Our target was the protein component of ribonuclease P from Eubacteriales, part of the enzyme that trims transfer RNA precursors. The site was a stretch of beta strands, flanked by helices and loops, that mixed aromatic side chains with lysines and arginines.

The target sequence was: MSKVLTLKKRKNFRQVYKYGFFVSNRLLVLYFLKNKENKKGHFGFVVSKKVGKAVVRNRLRRLLKEVCRLNEAIFPKDYNIVILARKGAAKESYHSLKMCLLKLSKNAQEKGGFNVN

The binder, a nanobody, started as: QVKLEESGGGSVQTGGSLRLTCAASGRTSSINSVGWFRQAPGKEREFVSGINLIDGNTGYADSVKGRFTISRDNAKNTVDLQMNSLKPEDTAIYYCAALWVRPGYDEVDWDLYWGQGTQVTVSS

The two are predicted to dock like this:
């Protein structure tokens, strides 16, 4: 059973936003930065107040975390990844969000440093 | 707060070149990464190229490597995409995008800005 490591410190989010790259579709933004020390990457899950009320936002955050937990292999192990949810994501199912993240991970691989192997 | 405008699109024959420009205005100080994306009729929008404005690192989709070059001009607040050896498959509306994150927040006041797009048409 895999366990998703999460970003804990505000500075680690800032490093991803400052030095990372992003890919996006209508539902999600996937922001990523390679961890140069070969350390296992961590995930951040960001759902703004614009998406909805607290119950909706918390459900979406938990759902995105669960998708990443069960599908960790679609992401490279040495990247810090911040997943930003756009407003449309709140109504989406687990399967829809999983397919969205698979497509975004493929797009990120084409950015010349984001490898799934 | 941030406005992106694409320019430089048009029609060319196979093998031709175009240079696209993404001009950013407004509160651009919190934009650290810019991407070019494209969308052909009936297809999903796809990544083309990206650049990090702090360290200058670039990335390219495999389909455009060696033919497209992304660059920045920090003085003009522009990001350019030089497109050489164009093919009919490159025909699409090209969009630039930037992600704005509120300064000083770990969380969660962010916006994604897109330009309105510029058409690129490559005839055989």
């Amino acid at each position: 059973m895999s366990k998703v490591l999460t970003l804990k410190k505000r500075k680690n989010f800032r490093q991803v936003y400052k030095y990372g790259f992003f890919v996006s579709n209508r539902l999600l933004v996937l922001y990523f930065l390679k961890n140069k020390e070969n350390k296992k990457g961590h995930f951040g899950f960001v759902v703004s107040k614009k998406v909805g009320k607290a119950v909706v936002r918390n459900r979406l955050r938990r759902l995105l975390k669960e998708v990443c937990r069960l599908n960790e292999a679609i992401f490279p192990k040495d990247y810090n990844i911040v997943i930003l949810a756009r407003k449309g994501a709140a109504k989406e199912s687990y399967h829809s969000l999983k397919m969205c993240l698979l497509k975004l991970s493929k797009n990120a691989q084409e950015k010349g440093g984001f490898n799934v192997n | 707060q941030v406005k992106l405008e694409e320019s430089g699109g048009g029609s060319v024959q196979t093998g031709g070149s175009l240079r696209l420009t993404c001009a950013a205005s407004g509160r651009t100080s919190s934009i650290n990464s810019v991407g070019w994306f494209r969308q052909a009729p009936g297809k999903e929008r796809e990544f083309v190229s990206g650049i990090n404005l702090i360290d200058g690192n670039t990335g390219y989709a495999d389909s455009v490597k060696g033919r497209f070059t992304i660059s920045r001009d920090n003085a003009k607040n522009t990001v350019d995409l030089q497109m050489n050896s164009l093919k009919p498959e490159d025909t699409a509306i090209y969009y630039c995008a930037a992600l704005w994150v509120r300064p000083g927040y770990d969380e969660v006041d962010w916006d994604l800005y897109w330009g309105q797009g510029t058409q690129v048409t490559v005839s055989s």

No binder here was made or tested; all structures and outcomes were computed. Numbering ran sequentially along each chain, without an antibody scheme. A script chose the swaps, building each variant on the best design so far, which I'll call the reference.

We began with D to S at position 55, V to I at position 101 and W to F at position 110, which in the model appeared to enhance binding greatly. In the binder's CDR2 loop, the aspartate had only grazed target Y19, whereas serine nestled against target K18 and Y19 and hydrogen-bonded to the K18 backbone. In CDR3, isoleucine added target Y31 to an existing Y17 contact. Phenylalanine kept tryptophan's hold on target L84, A85 and R86, trading V29 and K50 for V46 and S48. No single swap could claim the credit, and all three went forward.

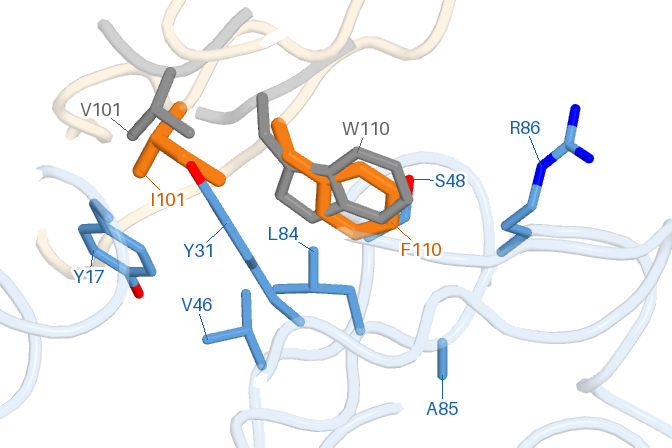
W to F at position 110 and V to I at position 101, old side chains gray and new orange, with target Y17, Y31, V46 and L84 in blue. Here and below, any dashes link polar atoms that lie close in one sampled model; the text follows the consensus of the predictions, so the two can differ.

G to M at position 59 with V to D at position 108 rendered the binder stickier in the prediction, and this became the reference. Methionine reached from CDR2 onto target F21, F32 and G113, a surface glycine could hardly cover. In CDR3, aspartate made a hydrogen bond to target Y17 that valine's side chain could not offer.

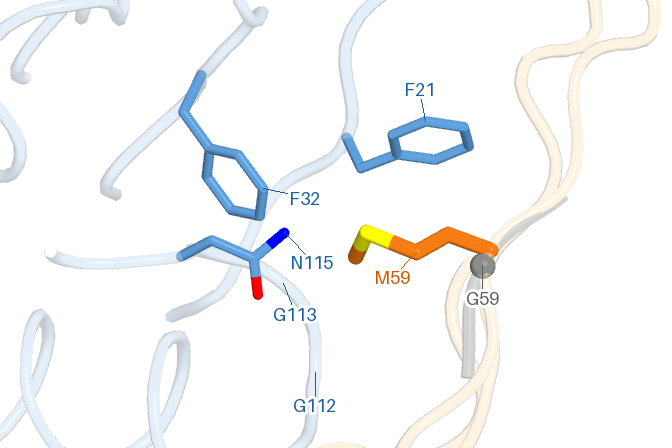
G to M at position 59, with target F21, F32 and G113.

After N to G at position 32, I to N at position 101 and G to A at position 104, predicted binding was far worse than the reference's. No reliable pose emerged, leaving no new contacts to read. Possibly polar asparagine was a poor substitute for isoleucine against target Y17 and Y31.

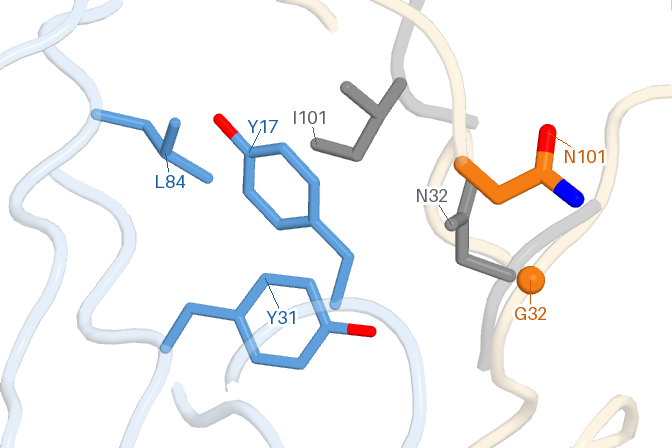
I to N at position 101 and N to G at position 32, laid onto the reference pose beside target Y17, Y31 and L84.

G to R at position 35, N to M at position 57 and D to K at position 108 made for a far looser binder by prediction, again without a trustworthy pose. Arginine may have crowded target F22, and lysine replaced the partner of target Y17. Both also brought positive charge toward a basic protein.

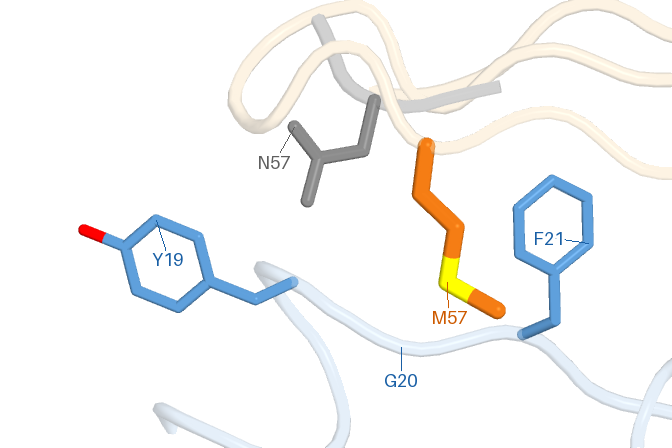
N to M at position 57, with target Y19, G20 and F21.

Between the reference and a variant with N to M at position 32 and I to F at position 101, the better predicted binder was the reference. Methionine in CDR1 settled against target Y17 and Y31, which asparagine had only skimmed. But phenylalanine lost isoleucine's contact with target Y31, and binder D108 lost its hydrogen bond, suggesting too much bulk around these tyrosines.

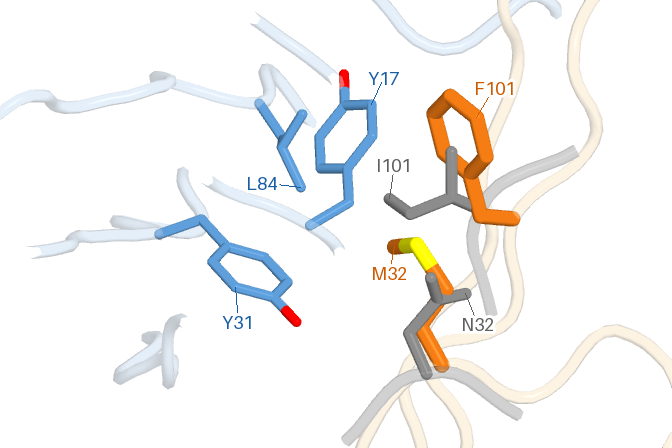
I to F at position 101 and N to M at position 32, with target Y17, Y31 and L84.

The computed verdict on S to R at position 55 with F to T at position 110 was that binding weakened sharply. Arginine lost serine's bonds to the target K18 backbone. Threonine left the target patch around V46 and L84 for Y17 and Y31, and the binder shifted. Either loss could have unseated it.

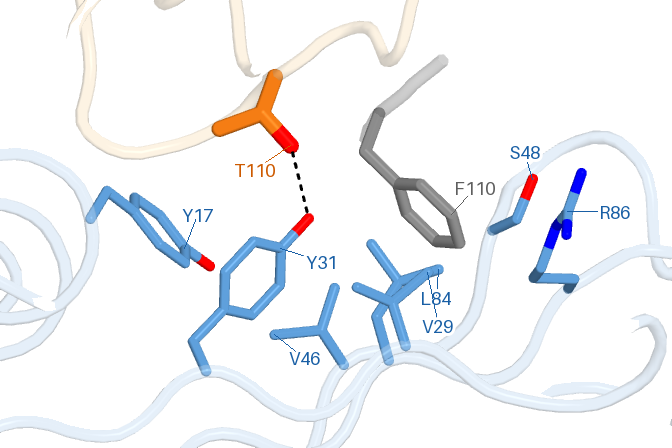
F to T at position 110, with target Y17, Y31, V46 and L84.

Next we modeled S to A at position 33 with M to G at position 59, which appeared to leave binding about the same, so the reference stayed. Alanine lay against target F22 just as serine had. Glycine gave up nearly all of methionine's contacts, hinting that these mattered less than they seemed to.

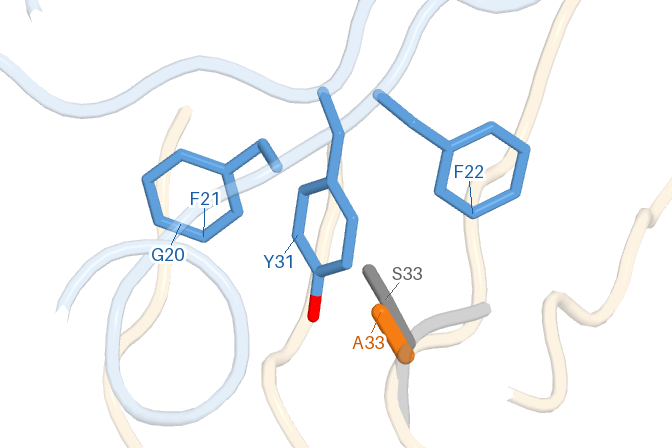
S to A at position 33, with target F21, F22 and Y31.

S to E at position 33 with G to E at position 50 left the modeled binder about as sticky as the reference. The first glutamate hydrogen-bonded to target Y31, and the second formed a salt bridge with target K111. However, the binder's framework residue F37 came off target F22 and V23, so gains and losses may have canceled.

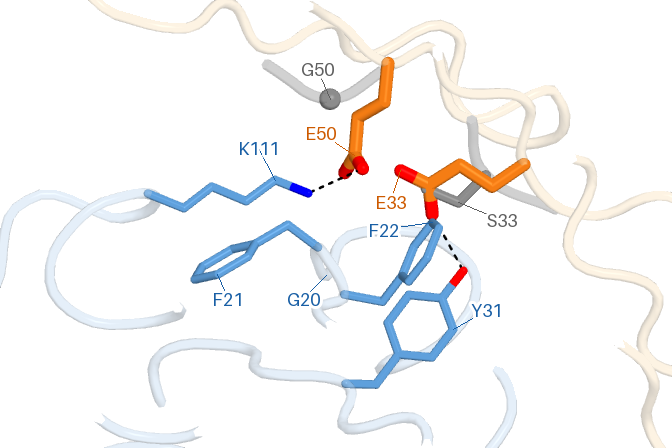
S to E at position 33 and G to E at position 50, with target F22, Y31 and K111.

After I to Y at position 51 and I to V at position 101, predicted binding was on par with the reference's. Tyrosine stayed at the fringe of target F21, like the residue it replaced. Valine still reached target Y17 and Y31, so isoleucine's extra carbon seemed dispensable.

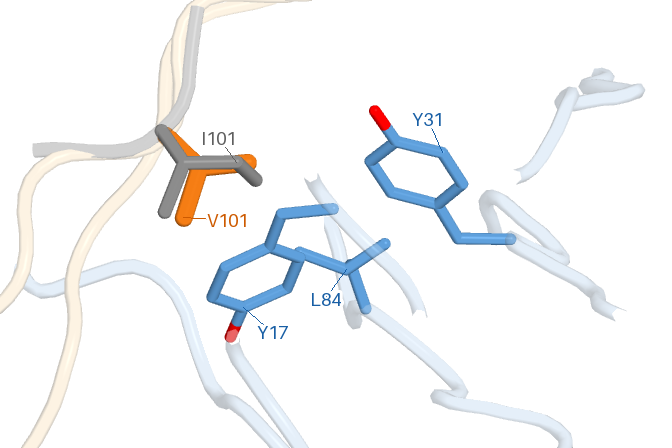
I to V at position 101, with target Y17, Y31 and L84.

N to S at position 32 with M to G at position 59 made the binder neither clearly tighter nor looser in the prediction. Serine, like asparagine, only brushed target Y31. Losing methionine's cover of target F21, F32 and G113 again had no evident cost.

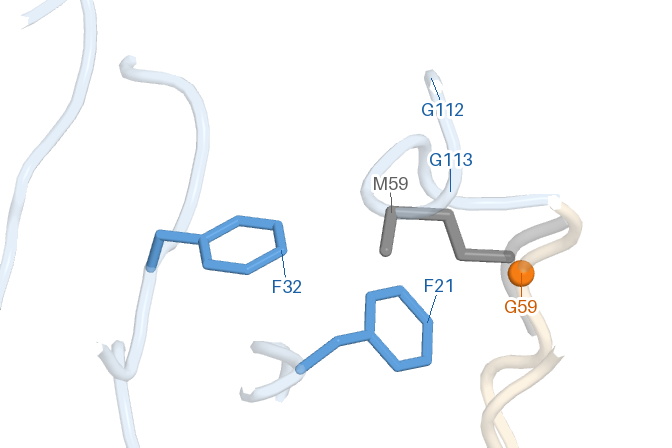
M to G at position 59, with target F21, F32 and G113.

Comparing the reference with V to I at position 34 plus M to L at position 59, the prediction favored neither. Isoleucine in CDR1 remained marginal to target F22, and leucine covered the same target residues as methionine. Both swaps exchanged one greasy side chain for another.

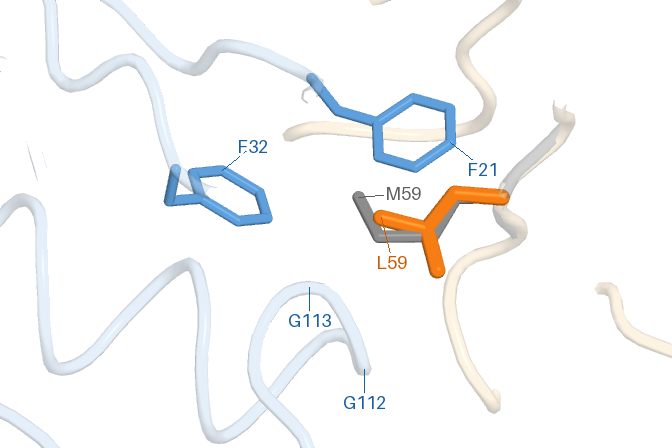
M to L at position 59, with target F21, F32 and G113.

N to W at position 57, A to L at position 98 and G to K at position 104 were predicted to weaken binding. Tryptophan added target F114 to an existing F21 contact, leucine stayed peripheral to target F22, and lysine's backbone bonded to target R10. Meanwhile the binder's framework E46 lost its salt bridge to target K111. That loss, or positive charge near target R10, may have outweighed the gains.

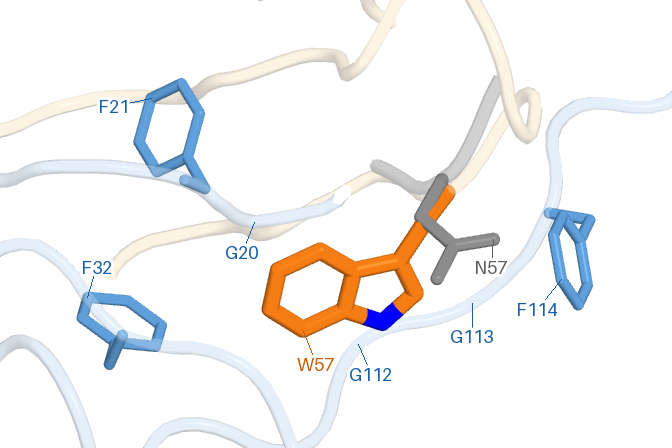
N to W at position 57, the old binder laid onto the new pose, with target F21, F32 and F114.

When modeled, L to W at position 53 with M to G at position 59 appeared to leave binding essentially unaffected. Neither leucine nor tryptophan made lasting contact with the target. Glycine had now been tolerated in three pairings, suggesting that the earlier gain owed more to binder D108 than to methionine.

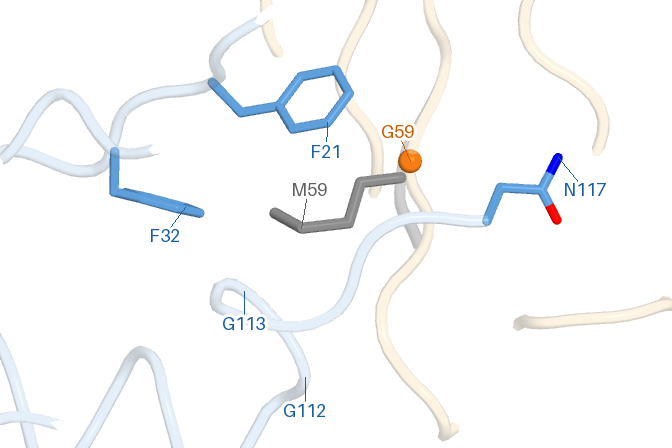
M to G at position 59, with target F21, F32, G113 and N117.

M to K at position 59 with P to E at position 103 rendered the binder stickier by prediction, and both swaps were kept. Lysine's long carbon chain preserved methionine's contacts, and the residue added hydrogen bonds to the backbone of target G112 and G113. In CDR3, proline had scarcely reached target R10, whereas glutamate formed salt bridges with target R10 and R14 and leaned on Y17. Both changes made chemical sense, but neither was tried alone.

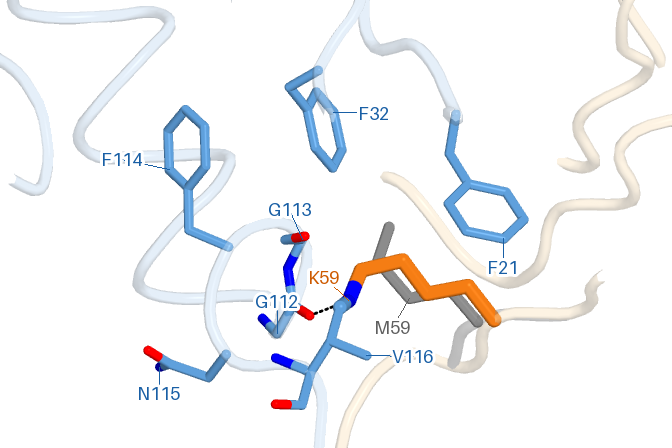
M to K at position 59, with target F21, F32, G112 and G113.

After G to F at position 35 and L to Q at position 112, predicted binding was far worse than the new reference's. Phenylalanine pressed onto target F22 and V29, while glutamine bonded to target R86 but lost leucine's contact with F22. The pose moved, and binder S33 and F37 also left that ring. I suspect there was no room for bulk where glycine had been, though the lost leucine may have mattered too.

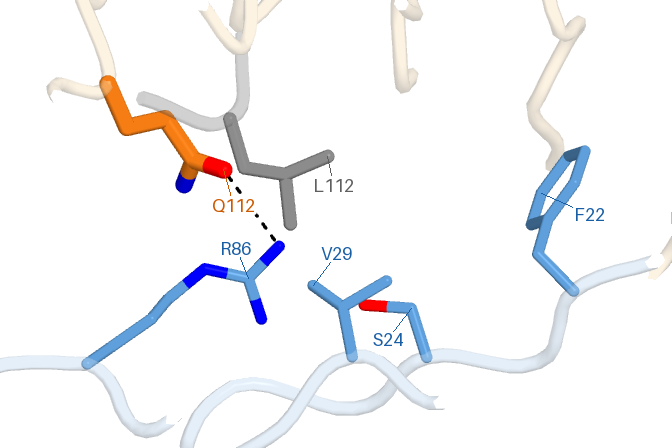
L to Q at position 112, with target F22, S24, V29 and R86.

The best design overall, predicted to bind far better than the start, therefore carried S55, K59, I101, E103, D108 and F110.

Its sequence was: QVKLEESGGGSVQTGGSLRLTCAASGRTSSINSVGWFRQAPGKEREFVSGINLISGNTKYADSVKGRFTISRDNAKNTVDLQMNSLKPEDTAIYYCAALWIREGYDEDDFDLYWGQGTQVTVSS

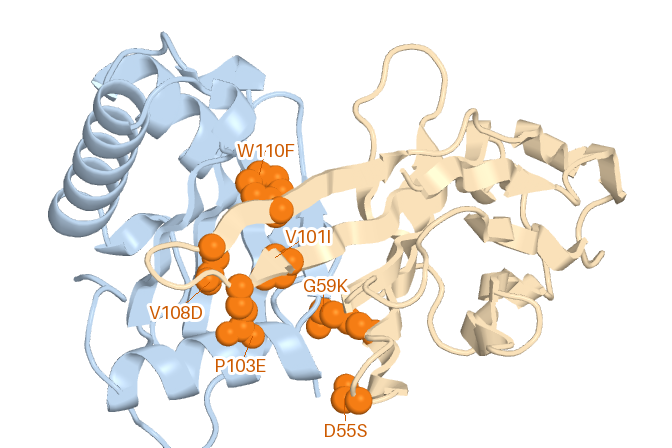
The whole final complex, target pale blue and binder pale orange, with side chains that differed from the start as orange spheres.

So what did this target want? The predictions favored a hydrophobic center, with binder F37, A97, L99 and L112 around target F22, a phenylalanine at position 110 against target V46 and L84, and isoleucine or valine at position 101 beside target Y17 and Y31. They favored small polar residues, binder N52 and S55, along the target backbone near K18, and an aspartate at position 108 to bond with target Y17.

Around that center, the favored design met the target's positive charges with acids: binder E103 with target R10 and R14, supported by binder E44, E46, E107 and D111. Position 59 was tolerant, though lysine there could also bond to the target's backbone. The things to avoid, each seen only alongside other swaps, were bulk at position 35, an aromatic or polar residue at 101, a small polar one at 110, and positive charge at 55, 104 or 108. In these predictions, new contacts did not pay when they displaced the central ones.